User: The target is 2'-5' RNA ligase from Actinomycetes.

Target sequence: MGSAYGHPVAEDSALSGLVVLVPEAEPVVGRHRLLLDDNAARGAPAHVTVLFPFAAPSALDEPTLARVARAVGAVPAFDHAFTGTTWFGDDVLWLAPADPAPFRELTDRVSAAFPAHPPFEGRFADVVPHLTVGHRRPRPLLEAAEREVRAELPVRGRATEVALLARDTPDDRWAVRATFPLSRR

Starting minibinder sequence: RLLTEAQIAYVLEMMEKYIAGFLDRIRNSSDGEDRERIIQELRNFLDEMTDYLIGGPPDDDSESSF

In silico complex, binder last:
Amino acid sequence: MGSAYGHPVAEDSALSGLVVLVPEAEPVVGRHRLLLDDNAARGAPAHVTVLFPFAAPSALDEPTLARVARAVGAVPAFDHAFTGTTWFGDDVLWLAPADPAPFRELTDRVSAAFPAHPPFEGRFADVVPHLTVGHRRPRPLLEAAEREVRAELPVRGRATEVALLARDTPDDRWAVRATFPLSRR
Amino acid sequence: RLLTEAQIAYVLEMMEKYIAGFLDRIRNSSDGEDRERIIQELRNFLDEMTDYLIGGPPDDDSESSF
């Protein structure tokens, strides 16, 4: 797991991703993420990644979005909890879901629907669901944030949809372009 | 390269909290060897945090952990 999650994804293709937003985590992690994570600084709300990178913005046409909707809609909405912090290597601090299985199910279904967009360009043998708190900051700064965050865990919530985050250029802020409900069952 | 005002304020807040913790650990240390270890941890912490205050984050923003 280590630093491989911190390695660059192909920069020209890193303009969209599918995520579960976790607004319930924002009171606990939001201020930390804003200062400790470059994606958060550029507008990405607290999230667990389902599939990244996804299609270029010009390829996000109606058939593509309908295909996302079908894959996501096959997964029931689910409750989640984040009960602890952990690390990839020395430089990525994140919250682990207590039960990663439904997040993995989302990734499995969406990536099977889009074999041209393997998770993280196929760089990892296993996809590990995670909610990033900080990345590429001094370890003691991340450890200070970890202590603050741990004092306010657990975070509990419910996933009811997947969001498409996109930007037009690497310098732009992330914006929610679309949402796709999970099934109500 | 340059930290924003918000980043500086955040780093200073974290440093204040951790320095207070180190002082408590020094006060409650079990022996001289334990105390020396804690003081060395504090030195390392201060070195890394002051280097960050001077030099800021890495210049290359293209790397991400999405």
């Amino acid at each position: 797991m280590g630093s491989a999650y911190g390695h660059p994804v192909a920069e020209d293709s890193a303009l969209s991703g599918l995520v579960v937003l976790v607004p319930e985590a924002e009171p606990v992690v939001g201020r930390h993420r804003l200062l400790l994570d470059d994606n958060a600084a550029r507008g990405a709300p607290a999230h667990v990644t389902v599939l990244f990178p996804f299609a270029a913005p010009s390829a996000l046409d109606e058939p593509t979005l309908a295909r996302v909707a079908r894959a996501v809609g096959a997964v029931p909405a689910f409750d989640h909890a984040f009960t602890g912090t952990t690390w990839f290597g020395d430089d990525v601090l994140w919250l682990a879901p207590a039960d990663p299985a439904p997040f993995r199910e989302l990734t499995d279904r969406v990536s099977a629907a889009f074999p041209a967009h393997p998770p993280f360009e196929g760089r990892f043998a296993d996809v590990v669901p995670h909610l990033t708190v900080g990345h590429r900051r001094p370890r003691p700064l991340l450890e200070a944030a970890e202590r603050e965050v741990r004092a306010e865990l657990p975070v509990r919530g419910r996933a009811t949809e997947v969001a498409l985050l996109a930007r037009d250029t690497p310098d732009d802020r992330w914006a929610v372009r679309a949402t796709f409900p999970l099934s109500r069952r | 390269r340059l930290l924003t005002e918000a980043q500086i304020a955040y780093v200073l807040e974290m440093m204040e909290k951790y320095i207070a913790g180190f002082l408590d650990r020094i006060r409650n240390s079990s022996d001289g060897e334990d105390r020396e270890r804690i003081i060395q941890e504090l030195r390392n912490f201060l070195d890394e945090m002051t280097d960050y205050l001077i030099g800021g984050p890495p210049d290359d923003d293209s790397e991400s952990s999405f």

Advisor: Every structure and binding outcome here is a computed prediction, not a measurement.

User: Binder Lys17, in helix 1, lies against target Glu148 and forms a salt bridge with it. Rate Lys17 to Tyr: helps, hurts, or neutral?

Advisor: It hurts predicted binding, so the start remains the running best. Tyr17 rests on target Arg147 instead, and binder Glu13 now sits near the similarly charged target Glu148. Losing the positive charge beside that glutamate probably explains the decline.

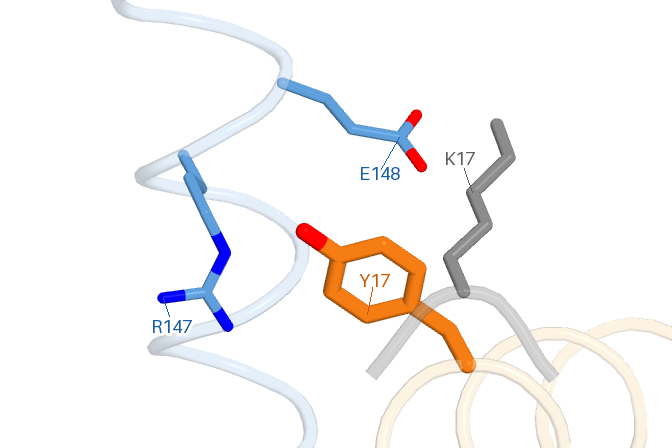
Binder Lys17 to Tyr with target Arg147 and Glu148, showing the old side chain in gray, the new in orange and target residues in blue. The close-ups each come from a single predicted structure, whose polar contacts are dashed; the text goes by what most predictions agree on, which may be fewer bonds.

User: Binder Pro57, in the loop after helix 2, has no lasting target contact. Does Pro57 to Ile improve complementarity?

Advisor: Yes, predicted binding improves, and this candidate becomes the running best. Ile57 packs against target Arg137, plausibly because its branched hydrocarbon suits the arginine's nonpolar stem. Binder Arg1 also gains a salt bridge to target Asp38, though it approaches the positive Arg137.

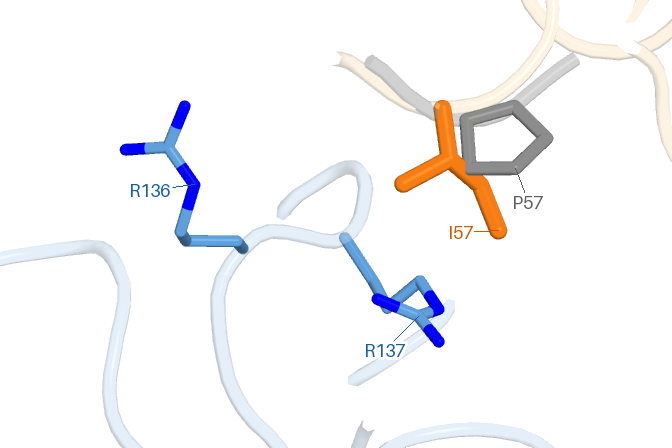
Binder Pro57 to Ile, with target Arg136 and Arg137.

User: Binder Phe45, in helix 2, touches target Pro140. The binder's terminal Phe66 nestles among target Val19, Asn39, Thr49, Phe52, Leu165 and Trp174, with backbone hydrogen bonds to His47 and Thr49. Suppose Phe45 to His and Phe66 to Asn were introduced. What would happen?

Advisor: Binding would be expected to weaken, so neither is kept. His45 still meets target Pro140, but Asn66 holds no steady contact and the binder shifts. Removing the ring from a largely hydrophobic pocket is a plausible cause, although neither substitution is isolated.

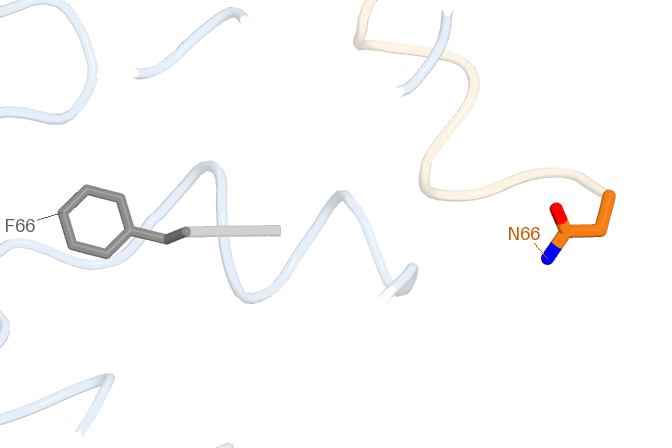
Binder Phe66 to Asn, with the old binder laid onto the new pose and no target residue near enough to draw.

User: Binder Asp60, in the loop, forms a salt bridge with target Arg136. Is binding impaired by Asp60 to Glu?

Advisor: No, it is predicted to be preserved, and the running best keeps Asp60. The longer Glu60 only grazes target Arg136, while binder Asp61 is no longer close to the negative target Asp38. Either the bridge contributes little or reduced repulsion offsets its loss.

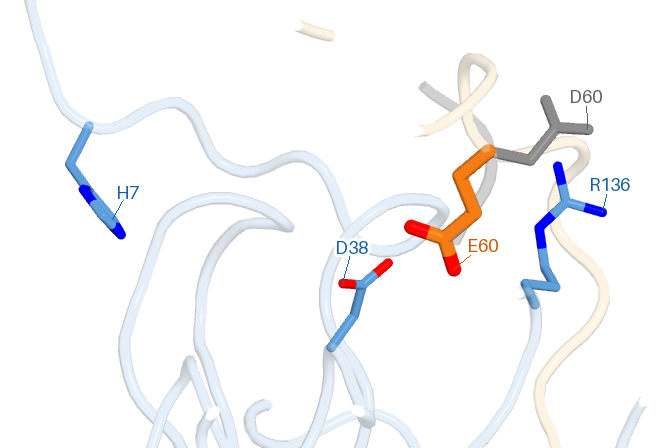
Binder Asp60 to Glu, with target His7, Asp38 and Arg136.

User: Binder Val11, in helix 1, leans on target Leu141. Rate Val11 to Thr: helps, hurts, or neutral?

Advisor: It helps in the prediction, and Thr11 joins the running best. Threonine is similar in size but more polar, and it only brushes target Leu141. The contacts do not explain the gain.

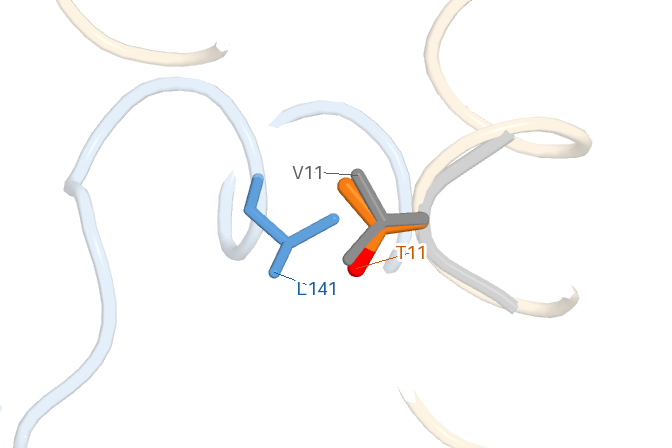
Binder Val11 to Thr, with target Leu141.

User: Binder Glu63, in the loop, lightly touches target Arg123 and His135. Does Glu63 to Arg improve complementarity?

Advisor: No, predicted binding is essentially unchanged, so Glu63 stays. Arg63 skims target His135, and binder Pro58 gains a backbone hydrogen bond to target Arg136. The side chain seems too loosely engaged for a charge reversal to matter.

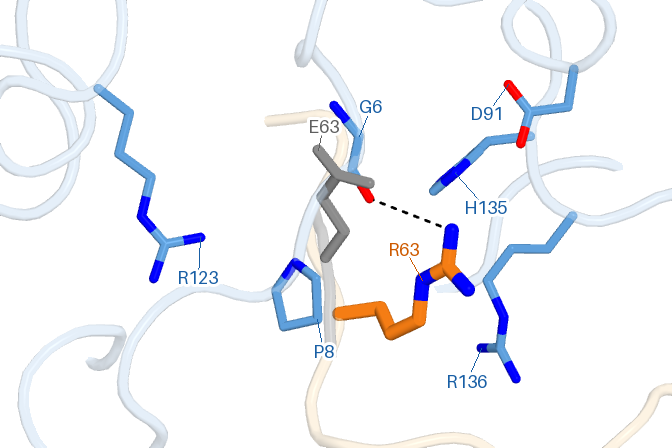
Binder Glu63 to Arg, with target residues including Arg123, His135 and Arg136.

User: Binder Tyr10, in helix 1, hydrogen-bonds to target His32 and lies against His32, Leu35 and Leu36. Suppose Tyr10 to Glu were introduced. What would happen to binding?

Advisor: It would be expected to weaken, so Tyr10 stays. Glu10 forms a salt bridge with target Arg31, and the binder shifts, its Met14 leaving target Leu141 and Ala144 for Arg31 and His32. A carboxylate probably cannot replace tyrosine's combination of ring packing and hydrogen bonding.

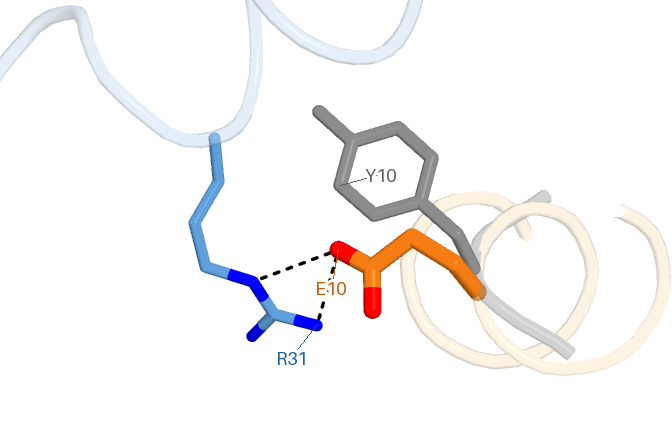
Binder Tyr10 to Glu, with target Arg31 and the old binder laid onto the new pose.

User: Binder Ser64, in the loop, grazes target Phe52 and His135. Is binding impaired by Ser64 to Asn?

Advisor: No, modelled binding holds about level, and the running best is unchanged. Asn64 finds no stable partner, while binder Pro58 gains a backbone hydrogen bond to target Arg136. Exchanging small polar residues that hardly reach the target apparently matters little.

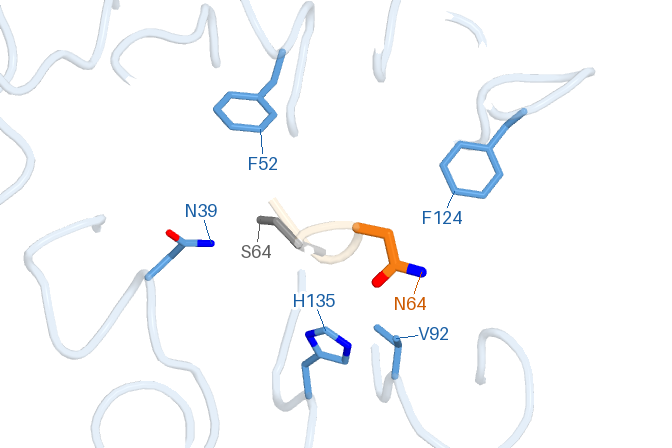
Binder Ser64 to Asn, with target residues including Asn39, Phe52 and His135.

User: Binder Ser62, also in the loop, makes faint contact with target Arg123. Rate Ser62 to Asp: helps, hurts, or neutral?

Advisor: Neutral, by prediction, so it is not carried forward. Asp62 settles against target His135, and binder Ser65 gains a backbone hydrogen bond to target His130, but binder Phe66 loses touch with target Leu165. These changes may cancel.

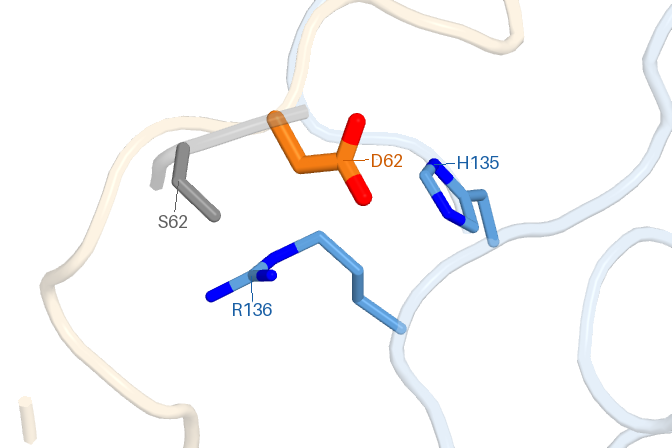
Binder Ser62 to Asp, with target His135 and Arg136.

User: Binder Tyr10 hydrogen-bonds to target His32 and touches Leu35 and Leu36, while binder Lys17 pairs with target Glu148 near Arg31. Do Tyr10 to Phe and Lys17 to Arg together improve complementarity?

Advisor: No, predicted binding worsens greatly, and both are dropped. Phe10 contacts target Leu35 and Leu141 but loses His32, while Arg17 retains the bridge to target Glu148. Binder Glu13 also loses its bridge to target Arg31. The missing tyrosine hydroxyl may matter, but this candidate alone cannot separate the substitutions.

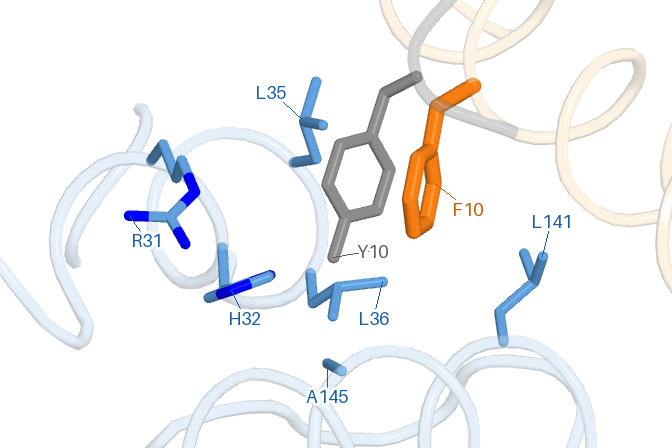
Binder Tyr10 to Phe, with target residues including His32, Leu35, Leu36 and Leu141.

User: Binder Tyr18, in helix 1, hydrogen-bonds to target Glu143 and rests on Glu143, Ala144 and Arg147. Binder Ser64 just reaches target Phe52 and His135. Suppose Tyr18 to Glu and Ser64 to Phe were introduced. What would happen?

Advisor: Binding would be expected to improve, and both enter the running best. Glu18 keeps contact with target Ala144 and forms a salt bridge with Arg147, while Phe64 packs against target Phe120 and Arg123. Charge pairing and added aromatic surface are both plausible contributors, and neither can take sole credit.

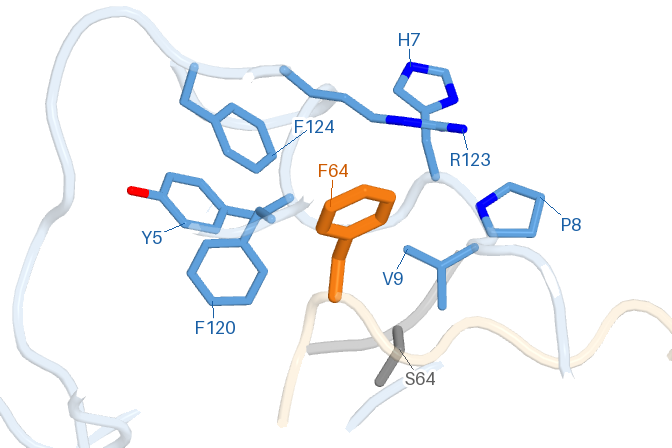
Binder Ser64 to Phe, with target residues including Phe120, Arg123 and Phe124.

User: Binder Glu48, in helix 2, sits against target Pro140. Is binding impaired by Glu48 to Ala?

Advisor: No, computed binding is about the same, and Glu48 stays. Ala48 still touches target Pro140, suggesting that this contact needs only the base of the side chain and not its charge.

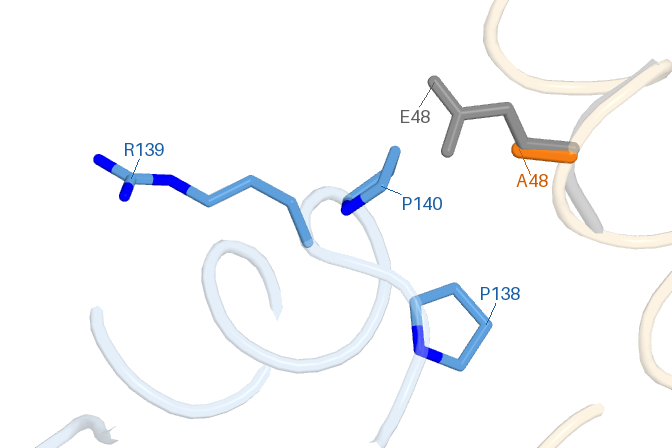
Binder Glu48 to Ala, with target Pro138, Arg139 and Pro140.

User: Binder Lys17 bridges to target Glu148, and binder Phe45 lies on target Pro140. Rate Lys17 to Asn with Phe45 to Ile: helps, hurts, or neutral?

Advisor: The pair hurts predicted binding and is set aside. Asn17 offers target Glu148 a hydrogen bond in place of the salt bridge, and Ile45 still meets target Pro140. Lost charge would fit the Tyr17 result, though removing the ring at binder position 45 may also contribute.

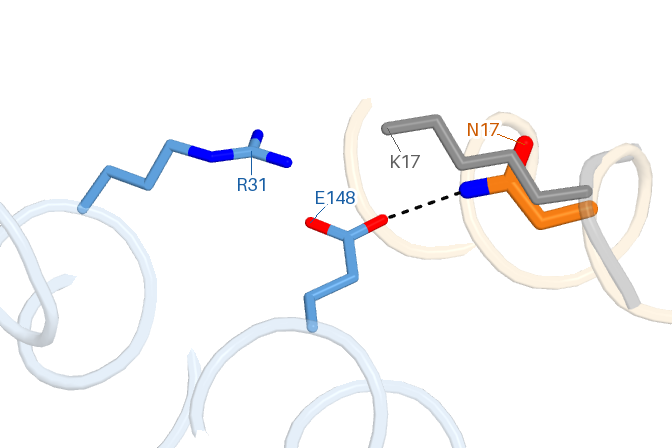
Binder Lys17 to Asn, with target Arg31 and Glu148.

User: Binder Lys17 packs and pairs with target Glu148, close to the positive Arg31. Does Lys17 to Arg alone improve complementarity?

Advisor: No, predicted binding is about unchanged, and Lys17 stays. Arg17 makes the same contacts, so either positive side chain seems adequate. This points to Tyr10 to Phe as the likelier cause of the earlier large loss, although the running best has changed since then.

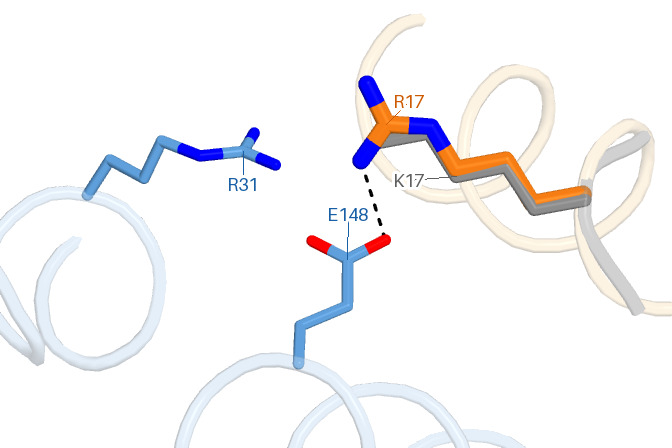
Binder Lys17 to Arg, with target Arg31 and Glu148.

User: Binder Glu63 now brushes target Asn39 and Phe52. Suppose Glu63 to Tyr were introduced. What would happen to binding?

Advisor: Little change is predicted, so the running best stands. Tyr63 lies against target Pro8 and Arg123, yet the added contact brings no clear benefit. As with arginine, this loop position appears tolerant.

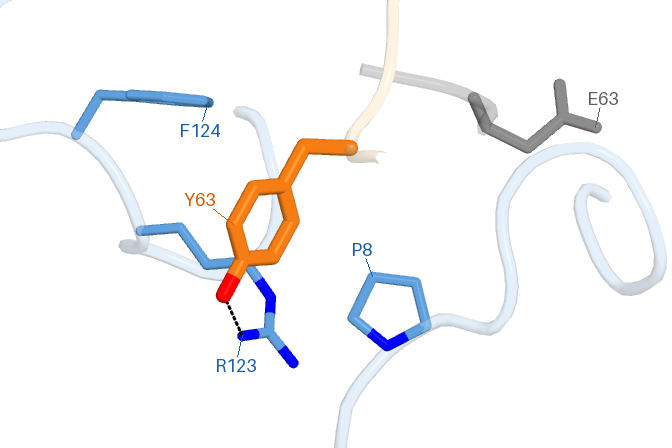
Binder Glu63 to Tyr, with target Pro8, Arg123 and Phe124 and the old binder laid onto the new pose.

User: Binder Met14, in helix 1, spans target Leu141, Ala144, Ala145 and Glu148, while binder Phe64 rests on target Phe120 and Arg123. Is binding impaired by Met14 to Asn with Phe64 to Leu?

Advisor: Yes, it is predicted to be impaired, and neither is kept. Asn14 reaches only target Leu141, Leu64 moves to target Phe124, and binder Glu13 loses its bridge to target Arg31. Both substitutions reduce nonpolar surface, so poorer packing at either site could be responsible.

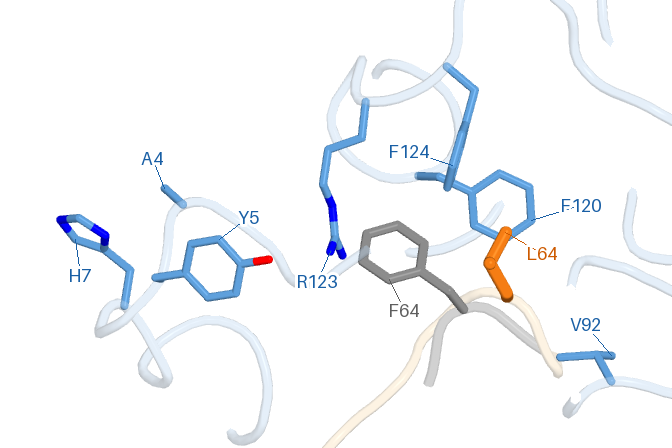
Binder Phe64 to Leu, with target residues including Phe120, Arg123 and Phe124.

User: Binder Leu23, in helix 1, has no persistent target contact. Rate Leu23 to Phe: helps, hurts, or neutral?

Advisor: Neutral in the prediction, so Leu23 stays. Phe23 does not engage the target either, which probably explains why the larger side chain makes little difference.

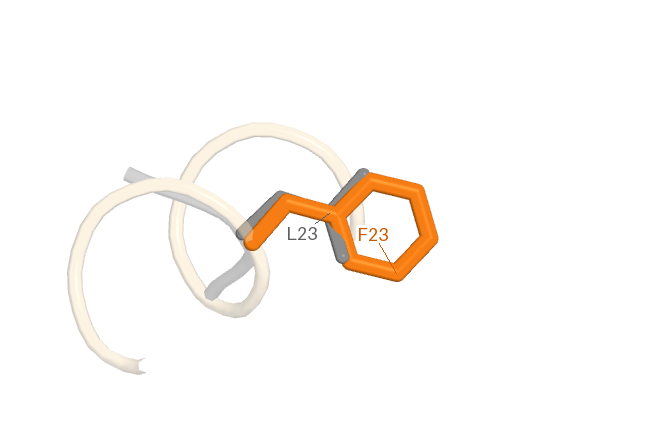
Binder Leu23 to Phe, with no target residue near enough to draw.

User: Which candidate is best overall?

Advisor: The one combining Val11 to Thr, Tyr18 to Glu, Pro57 to Ile and Ser64 to Phe. It ranks far above the start in predicted binding, and its interface is modelled with confidence.

Its sequence is: RLLTEAQIAYTLEMMEKEIAGFLDRIRNSSDGEDRERIIQELRNFLDEMTDYLIGGIPDDDSEFSF

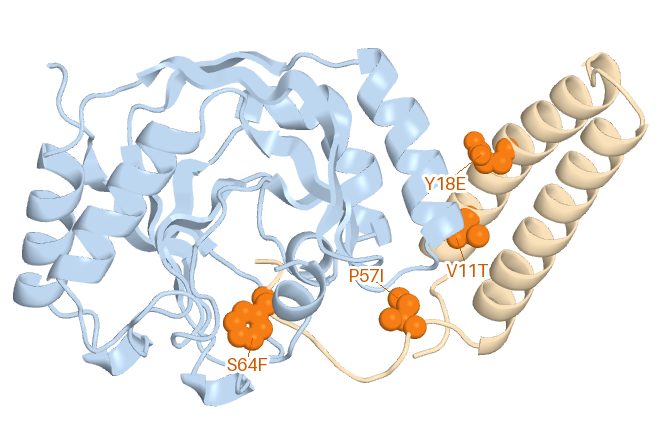
The whole final complex, with the target pale blue, the binder pale orange and side chains that differ from the start as orange spheres.

User: What does this target want from a binder?

Advisor: Along binder helix 1, the predictions favor nonpolar packing flanked by matching charges. Tyr10 supplies a ring for target Leu35 and Leu36 and a hydrogen bond to His32, while binder Met14 stretches from target Leu141 to Glu148. Binder position 17 suits lysine or arginine opposite target Glu148, and binder Glu13 and Glu18 pair with target Arg31 and Arg147, respectively. Threonine is preferred to valine at binder position 11, for unclear reasons.

In helix 2, binder Phe45, Met49 and Tyr52 cover the target around Pro140 and Leu141, though none is varied alone. In the loop, the predictions favor hydrophobic side chains: Ile57 against target Arg137, Phe64 against target Phe120 and Arg123, and Phe66 in the pocket lined by target Val19, Phe52 and Trp174. The evidence for binder Met14, Glu18, Phe64 and Phe66 comes from paired substitutions, so their individual weights are uncertain.

Binder positions 23, 48, 60, 62 and 63 tolerate the substitutions tried without clear gain. The predictions argue against replacing Tyr10, probably even with phenylalanine, against removing the positive charge at position 17 and, more tentatively, against trading Met14, Phe64 or Phe66 for smaller or polar side chains.